Biochemist: What surface of the flagella cluster protein does this antibody Fv cover?

Target: METLGDGDGPIDVHDYRHGLKLLKETRETSHWANKRGYACPACGKPFEQLFISEKTDNTFTPSSVTPFCIRHEPDRILMFRH

Starting Fv: VH: EVQLLESGGGLVQPGGSLRLSCAASGFTFSNSVMAWVRQAPGKGLEWVSLLISPVNITYYADSVKGRFTISRDNSKNTLFLQMNRLRVEDTAVYFCVRVDHRLGNAFDLWGRGTLVTVSS VL: DIQMTQSPSTLSASVGDRVTMTCRASQTVSDYFAWYQQKPGKAPKLLIYQASSLQSGIPSRFSGSGSGTEFTLTISSLQPDDVATYYCQQSYEDFTFGLGTKVEIK

Folding the sequences together gives this model.
């Protein structure tokens, strides 16, 4: 099972495009589906979706909380939803 | 020392409002996942709300949606819960908690709690 | 909506006894499951996370097991300091706690 990223550096999602499907994109955010079953770099479990945001305020009203992991990078955050 | 300290509880009439505060210390508050959990007297625990930072994504239990608002002020390391249109069944001790996603979203740090009593 | 059912509601045992308590989820929660200890007038304290991992600072006489829908907390040798109410919690979909198991010394 391949883990998204190489452990230490910022994740370049372009390196994983054959296994990640872009679902939605704005100027500062993107949502990706995990088609290949990449493992989450934080917990090692496969994730369902990846949310990437360069914004410091991302307010929305989801229906329920599912398991998640967060990775902080210098200019953005990555939220892995399982 | 890592700690959470709630304040702002008290007696309020049904239909009233109250704002709870939670002062955080000893950890990086601005990147933390925080929540509120309540416990009615002599009863069990009920999750109320979650705030995922720094992305500012919020969640609410169905019982409080539209009445309660979770928020934060990073300059003061403080989490808030604005409670509007309070009901008798909102009577509880309210705990501020930290959620650790690396621990499967377990609640690894709890404040002492603050009592909210809603009574006419 | 995931319901958590704890049993027994109250457990009385002697110092030194091995005690077990159980928690059943109404649907699978995988290992997104935790145990908490709460003493009267105090906040809950995390004991076990991810079903079986012992939180830092918790005595090794506490252990957790299970996955999916059935979970067990064990205290290998009950001590007076362990008199408390124990709550299970799932974190698979929202957060739901059981009603608690109160442990007493007889």
């Amino acid at each position: 099972m391949e883990t998204l990223g190489d452990g230490d550096g910022p994740i370049d999602v372009h390196d994983y495009r054959h296994g990640l499907k872009l679902l939605k994109e704005t100027r500062e955010t993107s949502h990706w589906a995990n088609k290949r079953g990449y493992a989450c770099p934080a917990c090692g479990k496969p994730f369902e979706q990846l949310f990437i945001s360069e914004k410091t305020d991302n307010t929305f009203t989801p229906s329920s909380v599912t398991p998640f992991c967060i990775r902080h990078e210098p200019d953005r955050i990555l939220m892995f939803r399982h | 020392e890592v700690q959470l300290l709630e304040s702002g509880g008290g007696l309020v009439q049904p239909g009233g409002s109250l704002r709870l505060s939670c002062a955080a210390s000893g950890f990086t508050f601005s990147n933390s996942v925080m929540a509120w959990v309540r416990q009615a007297p002599g009863k069990g625990l009920e999750w109320v709300s979650l705030l995922i930072s720094p992305v500012n994504i919020t969640y609410y239990a169905d019982s409080v949606k539209g009445r309660f608002t979770i928020s934060r002020d990073n300059s003061k390391n403080t989490l808030f819960l604005q409670m509007n249109r309070l009901r008798v069944e909102d009577t509880a001790v309210y705990f501020c908690v930290r959620v650790d996603h690396r621990l499967g979203n377990a609640f690894d740090l709890w404040g002492r709690g603050t009592l909210v009593t809603v009574s006419s | 909506d995931i319901q958590m059912t704890q049993s027994p509601s109250t457990l009385s045992a002697s110092v030194g006894d091995r005690v077990t308590m159980t928690c059943r989820a109404s649907q699978t929660v995988s290992d997104y499951f935790a145990w908490y200890q709460q003493k009267p007038g105090k906040a809950p304290k995390l004991l076990i996370y991810q079903a079986s991992s012992l939180q830092s600072g918790i005595p090794s006489r506490f252990s957790g097991s299970g996955s999916g829908t059935e979970f067990t907390l064990t205290i290998s040798s009950l001590q007076p300091d362990d008199v408390a109410t124990y709550y299970c919690q799932q974190s698979y979909e929202d957060f739901t706690f059981g009603l608690g198991t109160k442990v007493e010394i007889k």

Structural biologist: Mainly the loop and strand from target Asn58 to His72. HC is the heavy chain and LC the light, each numbered sequentially. All structures and binding changes here are computed, not measured.

Biochemist: In the first trial, should I expect HC threonine 58 to tryptophan to change binding?

Structural biologist: No, predicted binding stays about the same. In CDR-H2, threonine grazes target Pro62, whereas tryptophan rests on target Thr59, with no evident benefit. The starting design remains the incumbent, our best so far.

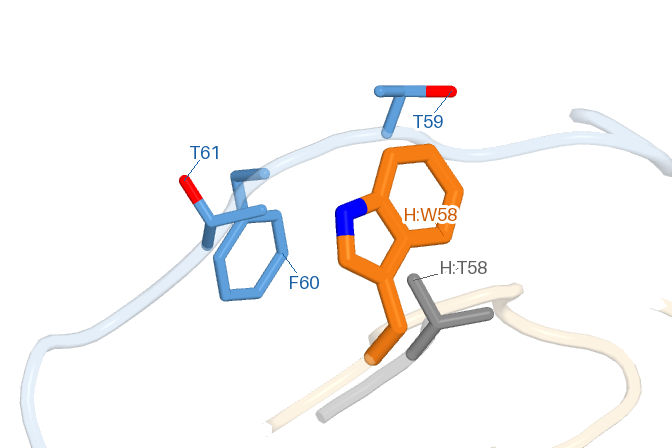
HC threonine 58 to tryptophan near target Thr59, Phe60 and Thr61, with the old side chain gray, the new orange and the target blue. These views use one predicted model apiece and draw its polar contacts as dashes; the discussion ignores those that don't recur across predictions.

Biochemist: Does HC leucine 50 to glutamine weaken or strengthen binding?

Structural biologist: It weakens predicted binding greatly. This CDR-H2 leucine lies against target Val65, and the variant cannot be placed reliably. A polar amide probably suits that greasy contact poorly.

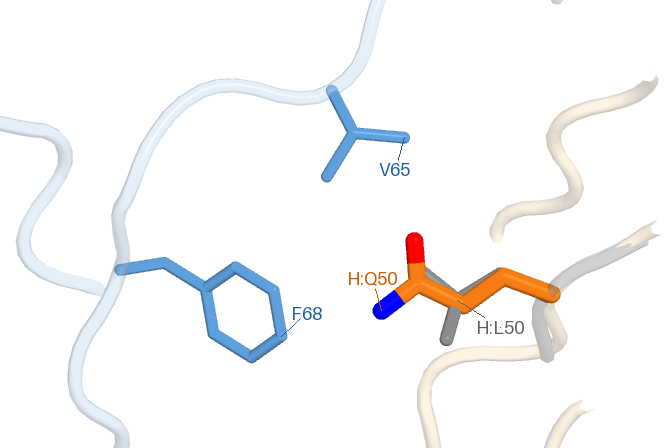
HC leucine 50 to glutamine, overlaid on the incumbent's pose, near target Val65 and Phe68.

Biochemist: Do HC asparagine 31 to histidine, HC tyrosine 59 to glutamate and LC tyrosine 92 to threonine together gain or lose affinity?

Structural biologist: They lose much predicted affinity. Originally HC Asn31 meets target His72, HC Tyr59 covers target Pro62, Ser64 and Val65, and LC Tyr92 skims target Val65 to Pro67. Charge beside Val65 could be costly, but the pose is uncertain and the mutations inseparable.

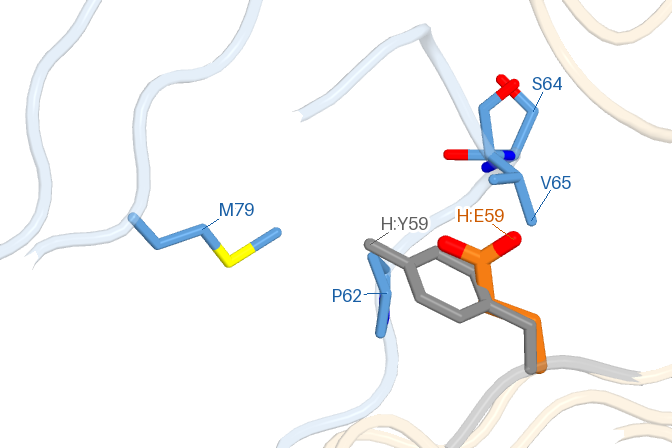
HC tyrosine 59 to glutamate, overlaid on the incumbent's pose, near target Pro62, Ser64 and Val65.

Biochemist: Does HC leucine 50 to alanine leave the target bound more firmly?

Structural biologist: No, less firmly in the model. Alanine falls short of target Val65, though HC Asn105 gains a hydrogen bond to target Phe68's backbone. Taken with glutamine, this suggests the position needs nonpolar bulk.

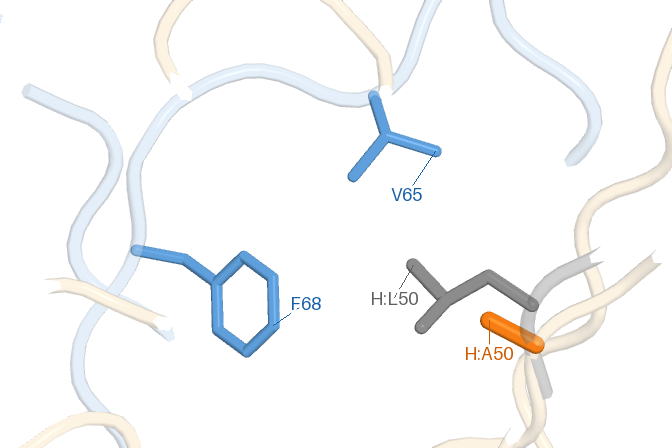
HC leucine 50 to alanine near target Val65 and Phe68.

Biochemist: With HC asparagine 31 to aspartate, HC isoleucine 52 to phenylalanine and LC phenylalanine 95 to leucine, would it hold tighter?

Structural biologist: No, the predicted hold is far weaker. HC Asp31 keeps target His72, and HC Phe52 extends from target Phe68 to Ile70 and Met79. However, LC residue 95 and HC Leu50 both lose target Val65, which may outweigh the added packing.

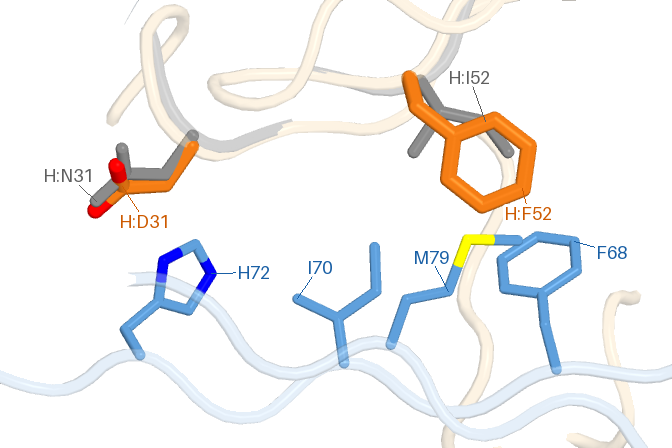
HC isoleucine 52 to phenylalanine and asparagine 31 to aspartate near target Phe68, Ile70, His72 and Met79.

Biochemist: Against the incumbent, do HC threonine 58 to phenylalanine, LC tyrosine 32 to arginine and LC glutamate 93 to leucine improve binding?

Structural biologist: No, predicted binding declines sharply, with no dependable pose. LC Tyr32 originally rests on target Pro67, while LC Glu93 brushes target Ser64 and Val65. Since HC position 58 tolerates tryptophan, I suspect the LC mutations, perhaps through losing the ring against proline.

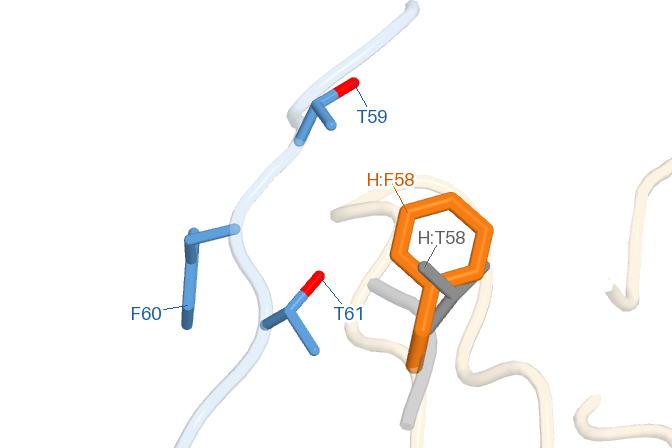
HC threonine 58 to phenylalanine near target Thr59, Phe60 and Thr61.

Biochemist: Should I expect HC asparagine 31 to aspartate alone to change binding?

Structural biologist: No, predicted binding is essentially intact. Both similarly sized CDR-H1 side chains touch target His72. That points to the other two mutations in the earlier trio containing it.

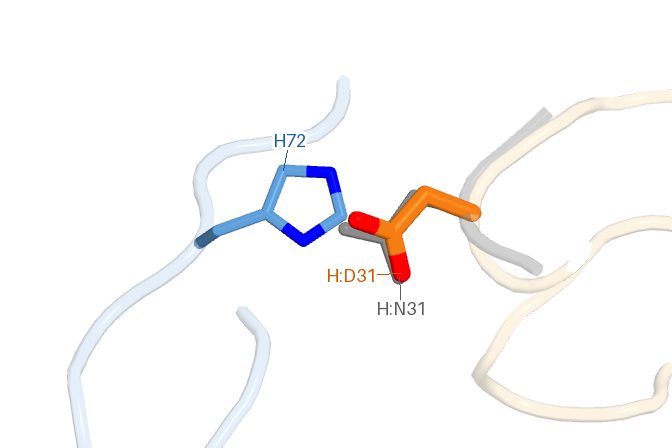
HC asparagine 31 to aspartate beside target His72.

Biochemist: Does HC asparagine 105 to glutamate weaken or strengthen binding?

Structural biologist: It weakens it greatly in the prediction. In CDR-H3, glutamate keeps asparagine's contact with target Phe68, bonds to its backbone and reaches target Pro67. But HC His101 loses its hydrogen bond to target Ile70's backbone, and burying charge among nonpolar residues may be expensive.

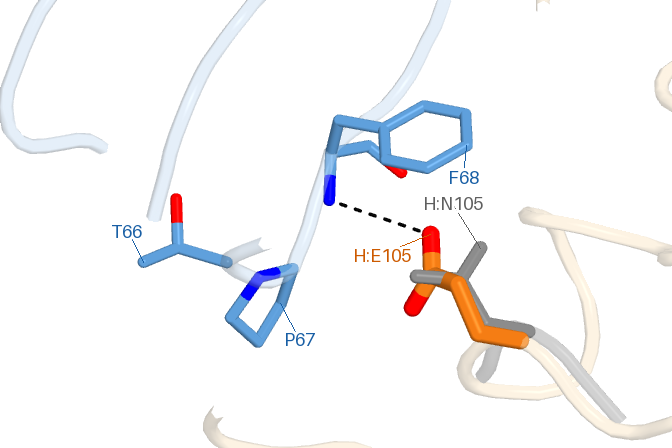
HC asparagine 105 to glutamate near target Thr66, Pro67 and Phe68.

Biochemist: Does HC asparagine 56 to proline gain or lose affinity?

Structural biologist: It loses predicted affinity. Asparagine's packing and hydrogen bond with target Asp57 disappear, and a backbone bond to target Asn58 passes from HC Val55 to the proline. Its rigid ring may constrain CDR-H2 awkwardly.

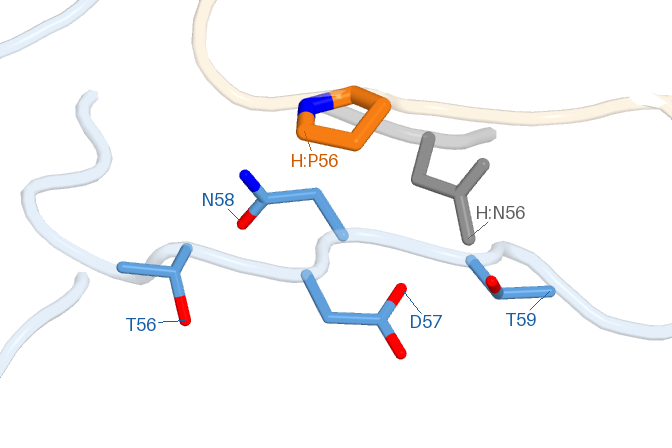
HC asparagine 56 to proline near target Asp57 and Asn58.

Biochemist: Does LC phenylalanine 95 to glutamine leave the target bound more firmly?

Structural biologist: No, less firmly as modelled. This CDR-L3 position loses target Val65, as does HC Leu50. The leucine-containing variant shows the same pattern, suggesting that an aromatic ring helps seat the valine.

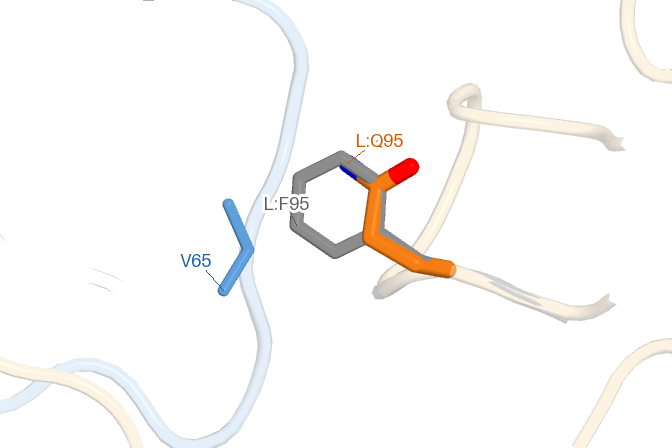
LC phenylalanine 95 to glutamine beside target Val65.

Biochemist: With HC isoleucine 57 to phenylalanine, would it hold tighter?

Structural biologist: No, the predicted hold is about equal. The ring keeps target Phe60 and adds target Phe51, Asn58 and Met79, while HC Asn56 loses its bond to target Asp57. These effects may cancel.

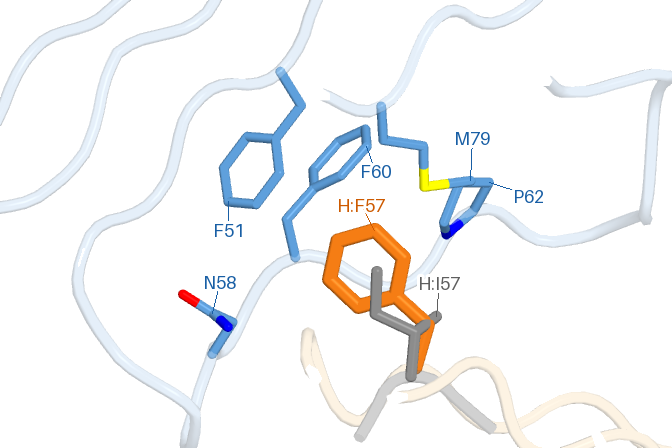
HC isoleucine 57 to phenylalanine near target Phe51, Asn58, Phe60 and Met79.

Biochemist: Do HC serine 53 to valine, LC tyrosine 32 to glutamine and LC tyrosine 92 to isoleucine improve binding?

Structural biologist: No, predicted binding falls steeply, and placement is unreliable. HC Ser53 originally just reaches target Ile70 and His72. Both tyrosines border target Pro67, so removing their rings may matter, though neither mutation is isolated.

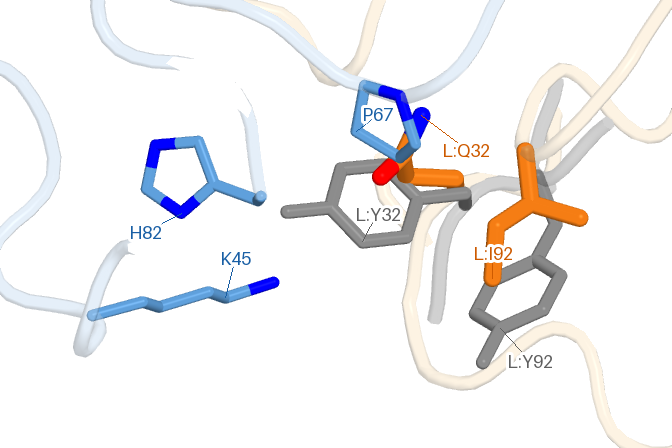
LC tyrosine 32 to glutamine and tyrosine 92 to isoleucine, overlaid on the incumbent's pose, near target Lys45, Pro67 and His82.

Biochemist: Should I expect HC tyrosine 59 to valine to change binding?

Structural biologist: Yes, for the better by prediction, making this the new incumbent. Of tyrosine's target contacts, valine keeps only Val65. HC Ile52 gains target Val65 and Met79, and HC Thr58 hydrogen-bonds to target Thr61. Meanwhile HC Trp47 and Leu50 lose Val65, and HC Asn56 loses its bond to target Asp57. A smaller nonpolar side chain may let the target loop settle more comfortably.

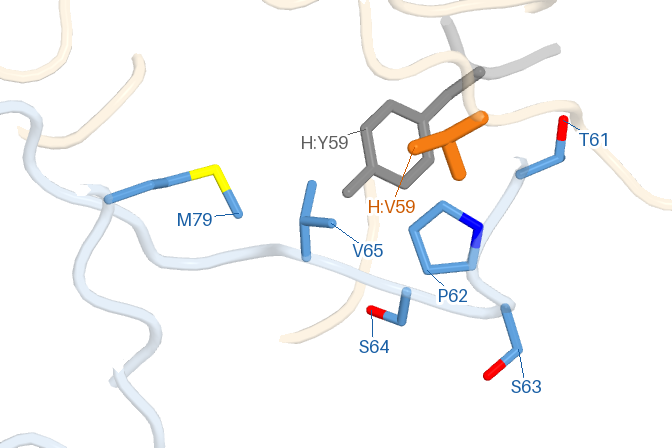
HC tyrosine 59 to valine near target Thr61, Pro62, Ser64 and Val65.

Biochemist: Do HC histidine 101 to serine, LC tyrosine 92 to asparagine and LC phenylalanine 95 to tyrosine weaken or strengthen that incumbent's binding?

Structural biologist: They strengthen predicted binding, and all three carry forward. HC Ser101 keeps target Phe68 but drops histidine's contacts with target Cys69 and Ile70. LC residue 92 stays peripheral, while the ring at LC 95 moves from target Thr66 to Val65. HC Leu50 regains that valine, and HC Lys65 bonds to target Ser63's backbone. Better enclosure of Val65 is plausible, but no single mutation can be credited.

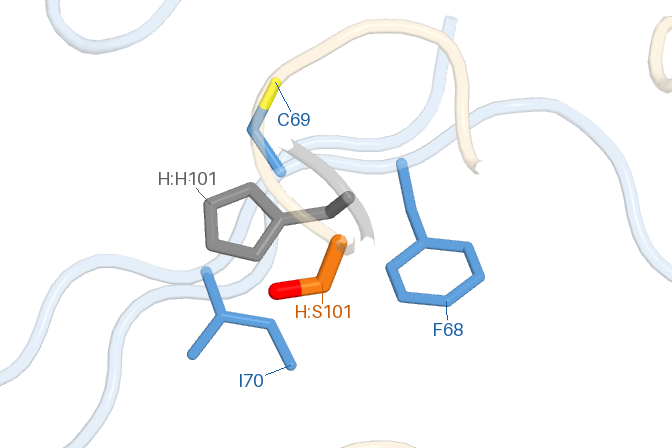
HC histidine 101 to serine near target Phe68, Cys69 and Ile70.

Biochemist: Do HC asparagine 31 to valine, threonine 58 to valine and asparagine 105 to glycine gain or lose affinity?

Structural biologist: They lose much predicted affinity, and the pose moves. All three positions disengage, giving up packing on target His72 and Phe68 and hydrogen bonds to target Thr61 and Phe68's backbone. Neither valine nor glycine can hydrogen-bond through a side chain, which may contribute.

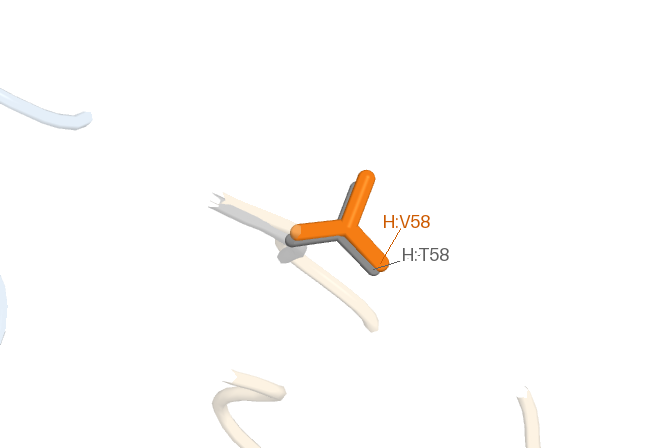
HC threonine 58 to valine, with the incumbent overlaid on the variant's pose and no target residue close enough to draw.

Biochemist: Does HC leucine 103 to alanine leave the target bound more firmly?

Structural biologist: Yes, more firmly in the model, so it is kept. Neither side chain consistently touches the target, so direct contact cannot explain this. New backbone hydrogen bonds join HC Thr58 to target Phe60 and HC Ser101 to target Ile70, perhaps because the trimmed CDR-H3 settles differently.

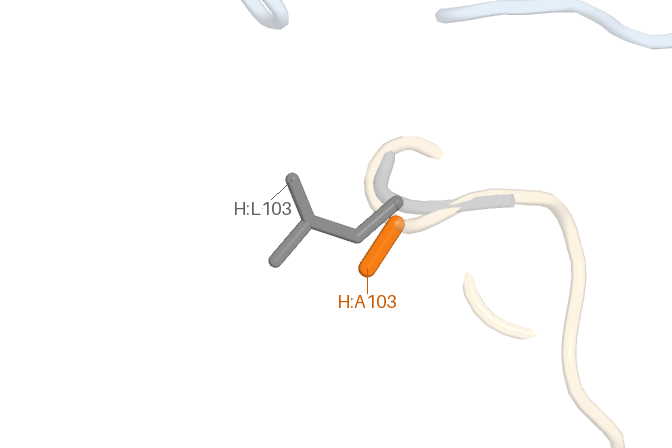
HC leucine 103 to alanine, with no target residue close enough to draw.

Biochemist: Which design is best overall?

Structural biologist: That last one, with HC Val59, Ser101 and Ala103 and LC Asn92 and Tyr95. Its interface is confidently modelled, and its predicted binding far exceeds the starting design's.

Final Fv: VH: EVQLLESGGGLVQPGGSLRLSCAASGFTFSNSVMAWVRQAPGKGLEWVSLLISPVNITVYADSVKGRFTISRDNSKNTLFLQMNRLRVEDTAVYFCVRVDSRAGNAFDLWGRGTLVTVSS VL: DIQMTQSPSTLSASVGDRVTMTCRASQTVSDYFAWYQQKPGKAPKLLIYQASSLQSGIPSRFSGSGSGTEFTLTISSLQPDDVATYYCQQSNEDYTFGLGTKVEIK

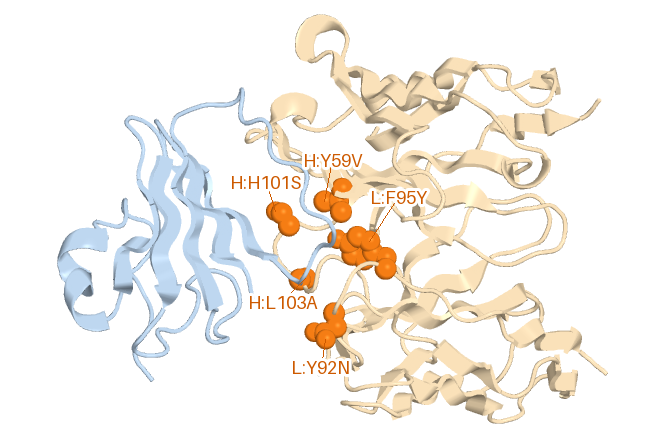
The final complex, with the target pale blue, the binder pale orange and mutated side chains as orange spheres.

Biochemist: What does this target want from a binder?

Structural biologist: The predictions favor a nonpolar cradle for target Val65: leucine at HC 50, compact valine at HC 59 and an aromatic at LC 95. HC Val33, Ile52 and Asn105 cover target Phe68, HC Ile57 meets target Phe60, and LC Tyr32 meets target Pro67.

Around that core, they favor backbone hydrogen bonds from HC Thr58, HC Ser101 and LC Asp94, plus LC Asp31's salt bridge with target Lys45. Small residues suit HC 101 and 103, although only the latter is tested alone.

They disfavor glutamine or alanine at HC 50, glutamine at LC 95, glutamate at HC 105, proline at HC 56 and, less certainly, replacing LC Tyr32. Extra bulk at HC 57 or 58 brings no predicted gain, even where it adds contacts.